# Exploring a nanobody interface on 8-oxo-dGTP diphosphatase

The surface this nanobody covered on Ligilactobacillus 8-oxo-dGTP diphosphatase was chemically mixed. Several strands supplied nonpolar and aromatic side chains, a loop offered an isoleucine among arginines and glycines, and acidic residues lay nearby.

Target sequence: MLKVAASVIVKDGKILAARRKAERIGGGYWEFPGGKVEANETPKQACQREVLEELGDEAEILERLKVKRHYQTPYGSLEIDFFWTRLKTFNLKHVAASEYRWLTKEELWDVDWLEASKPAVSLIAQTNLEKYDE

Starting nanobody: EVQLLESGGGEVQPGGSLRLSCAASGFTFSDFIMSWYRQAPGKQREWVSHIRKDGITYYAESVKGRFTISRDNAKNTLYLQMSSLRAEDTAVYYCARAEPIGKIEYVVWGQGTLVTVKP

The two are predicted to dock like this:
Amino acid sequence: MLKVAASVIVKDGKILAARRKAERIGGGYWEFPGGKVEANETPKQACQREVLEELGDEAEILERLKVKRHYQTPYGSLEIDFFWTRLKTFNLKHVAASEYRWLTKEELWDVDWLEASKPAVSLIAQTNLEKYDE
Amino acid sequence: EVQLLESGGGEVQPGGSLRLSCAASGFTFSDFIMSWYRQAPGKQREWVSHIRKDGITYYAESVKGRFTISRDNAKNTLYLQMSSLRAEDTAVYYCARAEPIGKIEYVVWGQGTLVTVKP
């Protein structure tokens, strides 16, 4: 079983989307910051590590988004967790993506999301972000 | 049984053109991002181009303006039109079915087709 964790980062009623670099598989598509959960960490710990690695910031990892977690793929079983996330500084130092955007709820579908991110985007559209903002 | 079968490689003079094809079978071609990679002698395999399911294309800087990726979903075929070929384009060219699921990148490779640009 492969595990992935990703961060839905909230600021000022907006969420952070990252555009994959063109040379990456899925280049040009958009995703949430995150990555593979390593054997010696929890999904929340993976989010903290990935936010530091990708964005250069510390993160408070909050509750999980209540969306589909388990996928059967041609390559095996996959578990994906999305967590509401609050950054400490919002000073994005590292450029792991070709582009970053802060999207309002009205702008959520202005970008082409990776397929596995779309359930999270749908839930975000239905959620009062003030609970996770600060 | 996923298969990716490249063809169209060969020898060409500098400035020449070649069209590579990749016949795909064993999967729903239109559901996937398709890619070309290449590997020159003694070098790591490098990305050349992607084409998304919706037809949007991306190119490595080294080939932009000279190469054109395209797909024909009705024929399950991926193409690479190469123009203004240079000696540094000499490589084995690989068709790849490439997809990201979550944060994980999956690649299925073809056998490769050799392109040689004569000095």

The nanobody's CDR3 loop made most of the contacts, joined by CDR1, CDR2 and the framework. Residues are numbered sequentially along each chain, without an antibody numbering scheme. Every structure and effect described here was computed, not measured.

## K53W

Replacing Lys53 in CDR2 with tryptophan was predicted to be very damaging. The lysine had formed a salt bridge with the target's Glu115, and the mutant could not be placed reliably. The lost charge or the bulky ring might have been responsible.

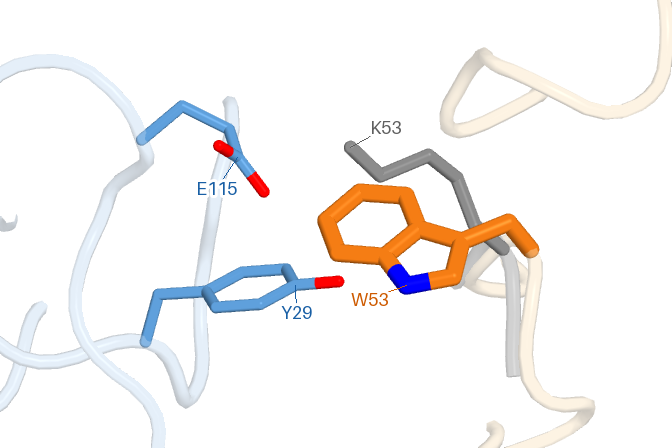
K53W laid onto the earlier design's pose, with the old side chain gray, the new one orange, and target residues Tyr29 and Glu115 blue. The close-ups each come from a single predicted structure, whose polar contacts are dashed; the text goes by what most predictions agree on, which may be fewer bonds.

## R97K

The CDR3 mutant R97K came out behind the starting design in the prediction. Arg97 had donated a hydrogen bond to the target's Tyr75, while the lysine version had no dependable binding geometry. Both are positive, so arginine's reach or its flat, hydrogen-bonding tip probably mattered.

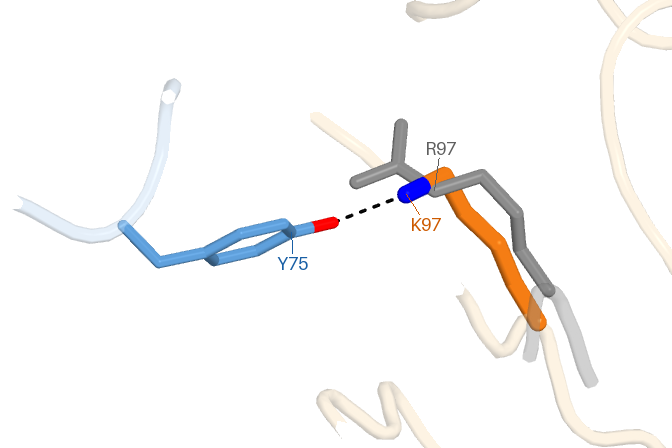
R97K beside the target's Tyr75.

## E105M

E105M, also in CDR3, was expected to reduce affinity. Glu105 had formed salt bridges with the target's Arg20 and Arg24 while resting against Ile25. The mutant's placement was uncertain, but neutral methionine cannot form salt bridges, which suggests a cause.

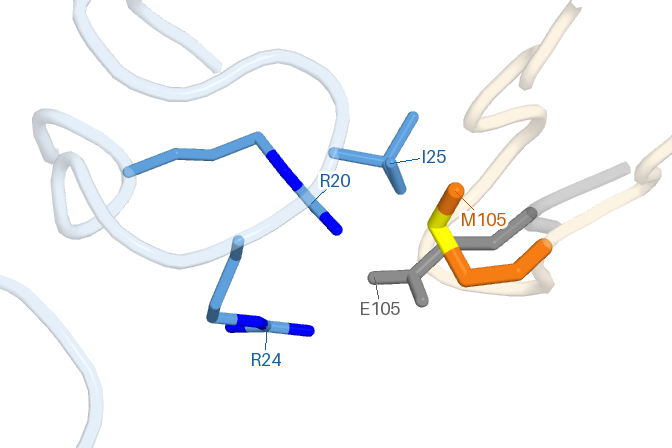
E105M with target residues Arg20, Arg24 and Ile25.

## E105K

Lysine at the same position was strongly disfavored by the calculation, and no convincing complex emerged. Beyond removing the partner of the target's Arg20 and Arg24, it introduced a charge that would repel them, plausibly explaining the heavier penalty.

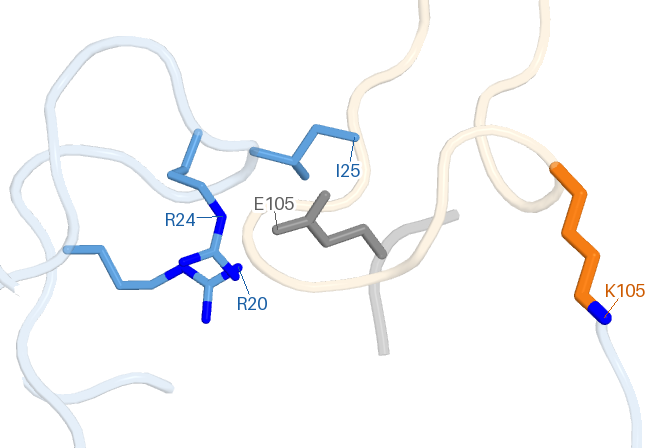
E105K overlaid on the earlier design's pose, near target residues Arg20, Arg24 and Ile25.

## Y106M

Changing CDR3's Tyr106 to methionine was computed to be unfavorable, leaving the start as the best design so far. The tyrosine had leaned against the target's Tyr75. Methionine's contacts could not be assigned with confidence, though a flexible chain may be a poor substitute for that ring.

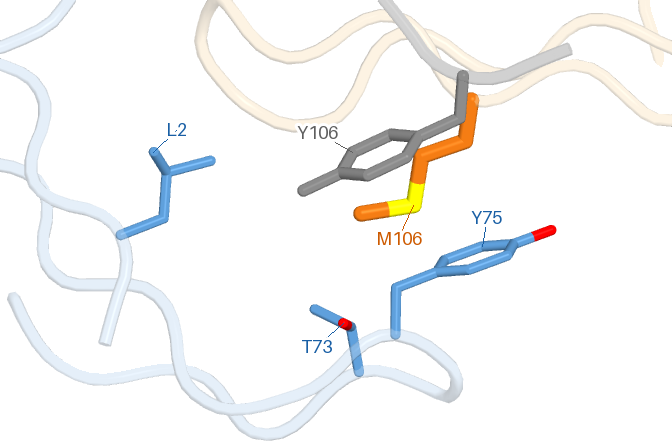
Y106M with target residues Leu2, Thr73 and Tyr75.

## G102F

G102F came out ahead in the prediction and was carried forward. Gly102 in CDR3, lacking a side chain, had only grazed the target's Leu78, Ile80, Leu114 and Ala116. Phenylalanine settled against the target's Val4, Ile80, Phe82 and Ala116, and its backbone hydrogen-bonded to Arg20. Filling this nonpolar hollow apparently outweighed the loss of packing between the binder's Ile101 and the target's Leu78.

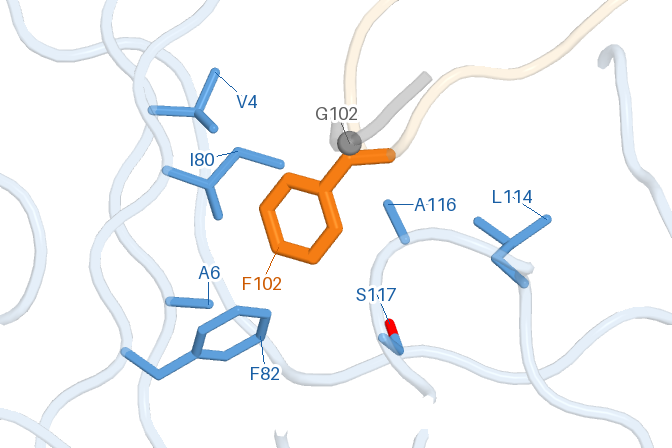
G102F among target residues including Val4, Ile80, Phe82 and Ala116.

## A98V

Added to G102F, the CDR3 mutation A98V was expected to enhance affinity greatly, and the double mutant became the best design so far. Both alanine and valine touched the target's Ile25. Valine's extra methyl groups may have tightened the fit or steadied the loop, but the contacts alone did not explain so large a gain.

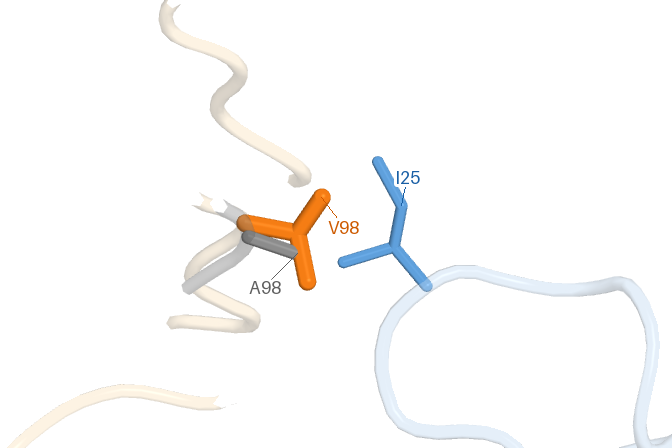
A98V next to the target's Ile25.

## V107H

V107H fell far behind the double mutant in the prediction. Val107, late in CDR3, had also rested on the target's Ile25, and with histidine the binding arrangement became unclear. A larger, polar ring probably suited this hydrocarbon contact poorly.

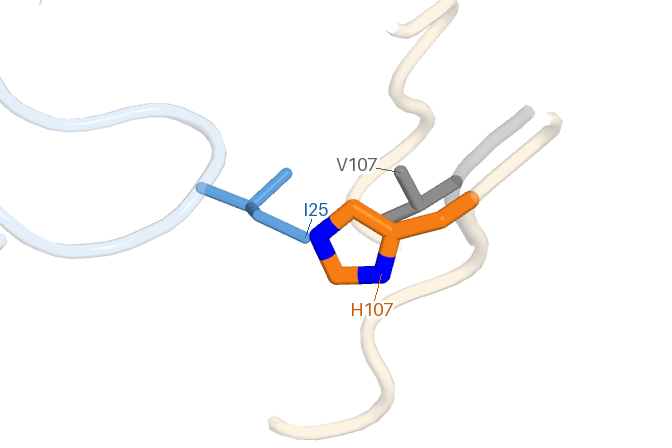
V107H next to the target's Ile25.

## I33K

Lysine in place of CDR1's Ile33 was computed to be highly unfavorable. Isoleucine had lain against the target's Tyr29, whereas the mutant yielded no trustworthy complex. Trading a branched, nonpolar side chain for a long, charged one likely spoiled that fit.

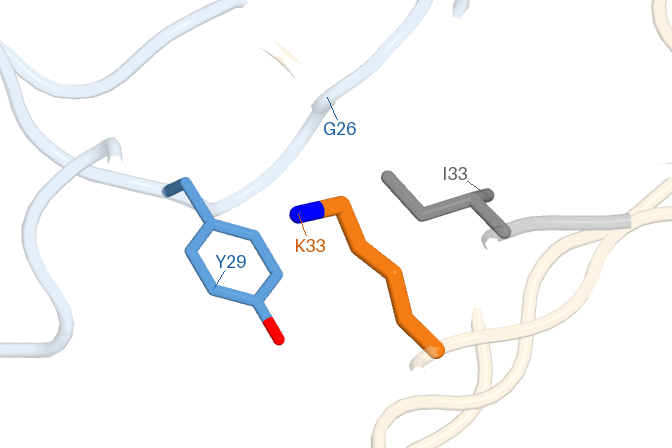
I33K with target residues Gly26 and Tyr29.

## P100V

P100V was predicted to be advantageous and joined G102F and A98V in the best design so far. Pro100 in CDR3 had contacted the target's Ile25, Gly26 and Leu114; valine kept Ile25 and Leu114 and exchanged Gly26 for Arg20.

Its neighbors changed too. The binder's Ile101 regained the target's Leu78, while Phe102 picked up the target's Tyr71 and Leu78 but gave up a contact with Ala6 and its backbone hydrogen bond to Arg20. Removing proline's backbone constraint may have let the loop reseat itself.

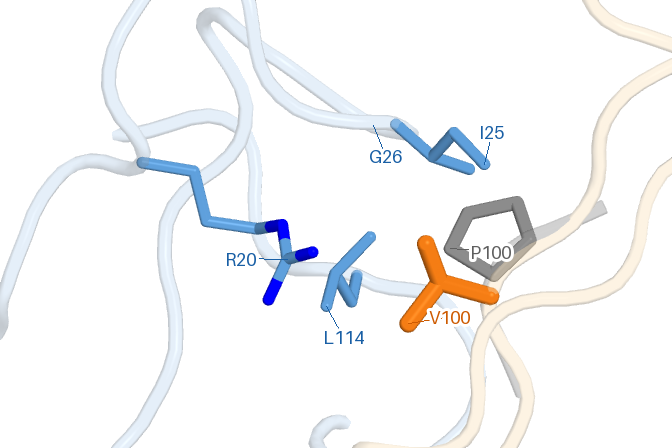
P100V with target residues Arg20, Ile25, Gly26 and Leu114.

## E105W

Against the triple mutant, the calculation strongly disfavored E105W. Tryptophan lay against the target's Arg20 and Ile25, but the salt bridges to Arg20 and Arg24 were gone. The binder's Val100 and Ile101 also lost their respective contacts with the target's Arg20 and Leu78. Together with the methionine and lysine mutants, this pointed to a need for negative charge here.

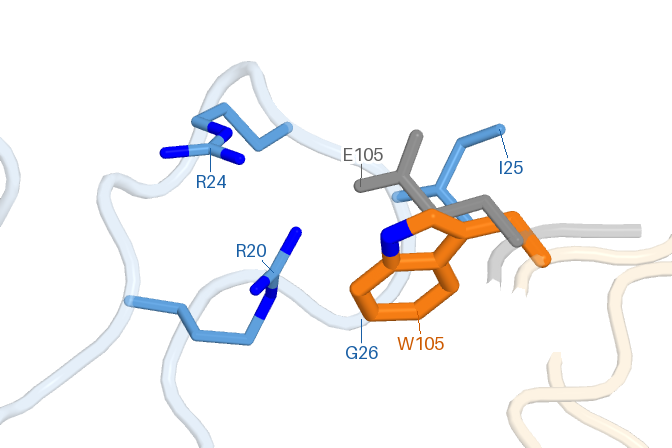
E105W with target residues Arg20, Arg24, Ile25 and Gly26.

## Y106F

Y106F was expected to reduce affinity. Phenylalanine still met the target's Tyr75, as tyrosine had, so the contacts offered no explanation. Since methionine also fell behind, the hydroxyl group that both replacements lack may have contributed.

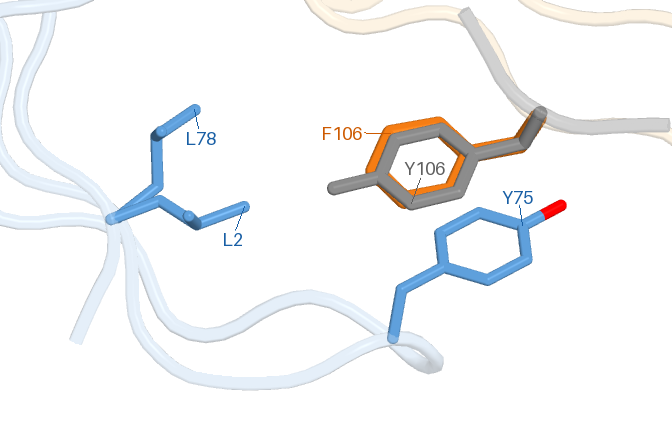
Y106F with target residues Leu2, Tyr75 and Leu78.

## H50D

In CDR2, H50D was predicted to be damaging. In the best design so far, His50 sat against the target's Gly27 and hydrogen-bonded to its backbone. Aspartate only brushed the target's Ala22, Arg24 and Gly27, perhaps because it is shorter and its side chain normally cannot donate a hydrogen bond.

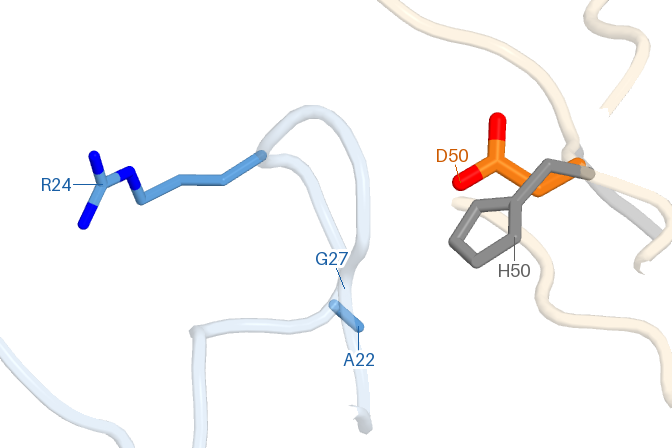
H50D with target residues Ala22, Arg24 and Gly27.

## K53V

K53V was predicted to be tolerated, but brought no gain and was not kept. By this stage Lys53 no longer paired with the target's Glu115, and lysine and valine alike only skimmed the target's Tyr29. Tryptophan's earlier penalty might therefore reflect its bulk, or a salt bridge that mattered more in the starting design.

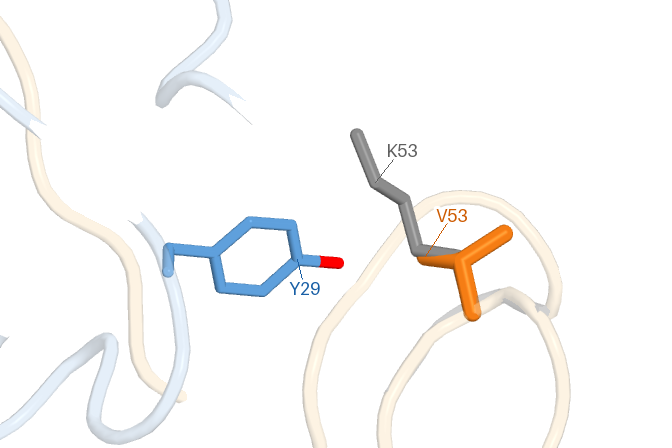
K53V near the target's Tyr29.

## I104N

The I104N mutant came out about level in the prediction, and isoleucine stayed. Ile104 in CDR3 had nestled against the target's Leu2, Val4 and Lys36, which asparagine scarcely reached. That packing seemingly contributed little.

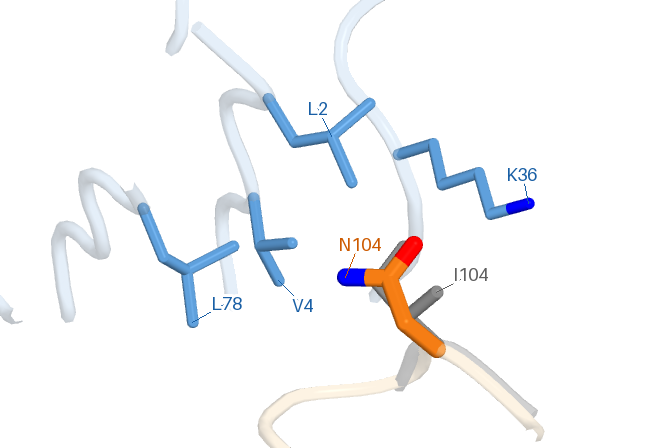
I104N with target residues Leu2, Val4, Lys36 and Leu78.

## Y58A

Trimming CDR2's Tyr58 to alanine was computed to be roughly neutral and was not carried forward. The ring had covered the target's Ala22 and Gly28, whereas alanine made no consistent contact. A visible contact, it seems, can be dispensable.

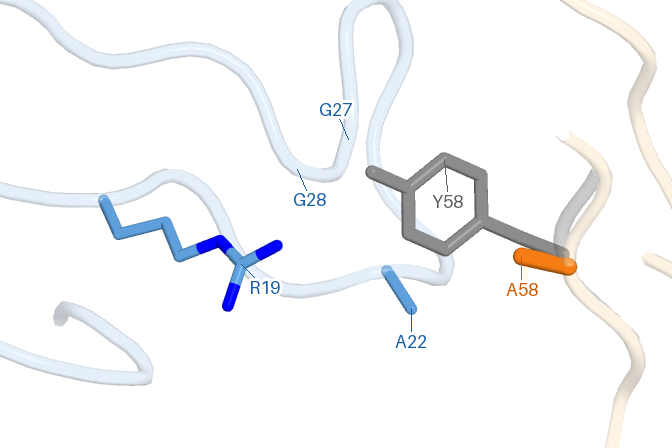
Y58A with target residues Arg19, Ala22, Gly27 and Gly28.

## A98V, P100V and G102F together

The best design overall combined A98V, P100V and G102F, all in CDR3. It came out far ahead of the start in the prediction, with a confidently modelled interface.

Final nanobody: EVQLLESGGGEVQPGGSLRLSCAASGFTFSDFIMSWYRQAPGKQREWVSHIRKDGITYYAESVKGRFTISRDNAKNTLYLQMSSLRAEDTAVYYCARVEVIFKIEYVVWGQGTLVTVKP

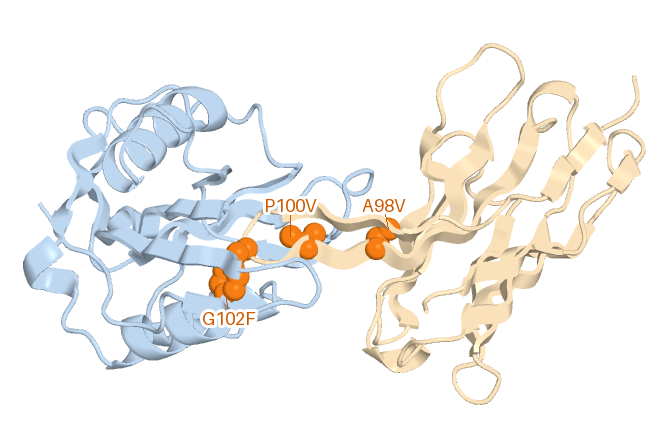
The whole final complex, with the target pale blue, the binder pale orange and the side chains at A98V, P100V and G102F as orange spheres.

## What this target wants from a binder

The predictions favored a CDR3 with well-fitted nonpolar side chains: valines at 98, 100 and 107 around the target's Ile25, and phenylalanine at 102 against the target's Val4, Tyr71, Leu78, Ile80, Phe82 and Ala116. They also favored specific polar partners, with Glu105 facing the target's Arg20 and Arg24, Arg97 and Tyr106 meeting its Tyr75, and His50 reaching its Gly27 backbone. Nonpolar Ile33 suited the target's Tyr29.

Binder positions 53, 58 and 104 looked more permissive, accepting valine, alanine and asparagine, respectively, in the final design. The calculations argued against removing the negative charge at 105, putting lysine at 33 or histidine at 107, and introducing aspartate at 50 or tryptophan at 53. Beside the target's Tyr75, even the conservative mutations R97K and Y106F were disfavored.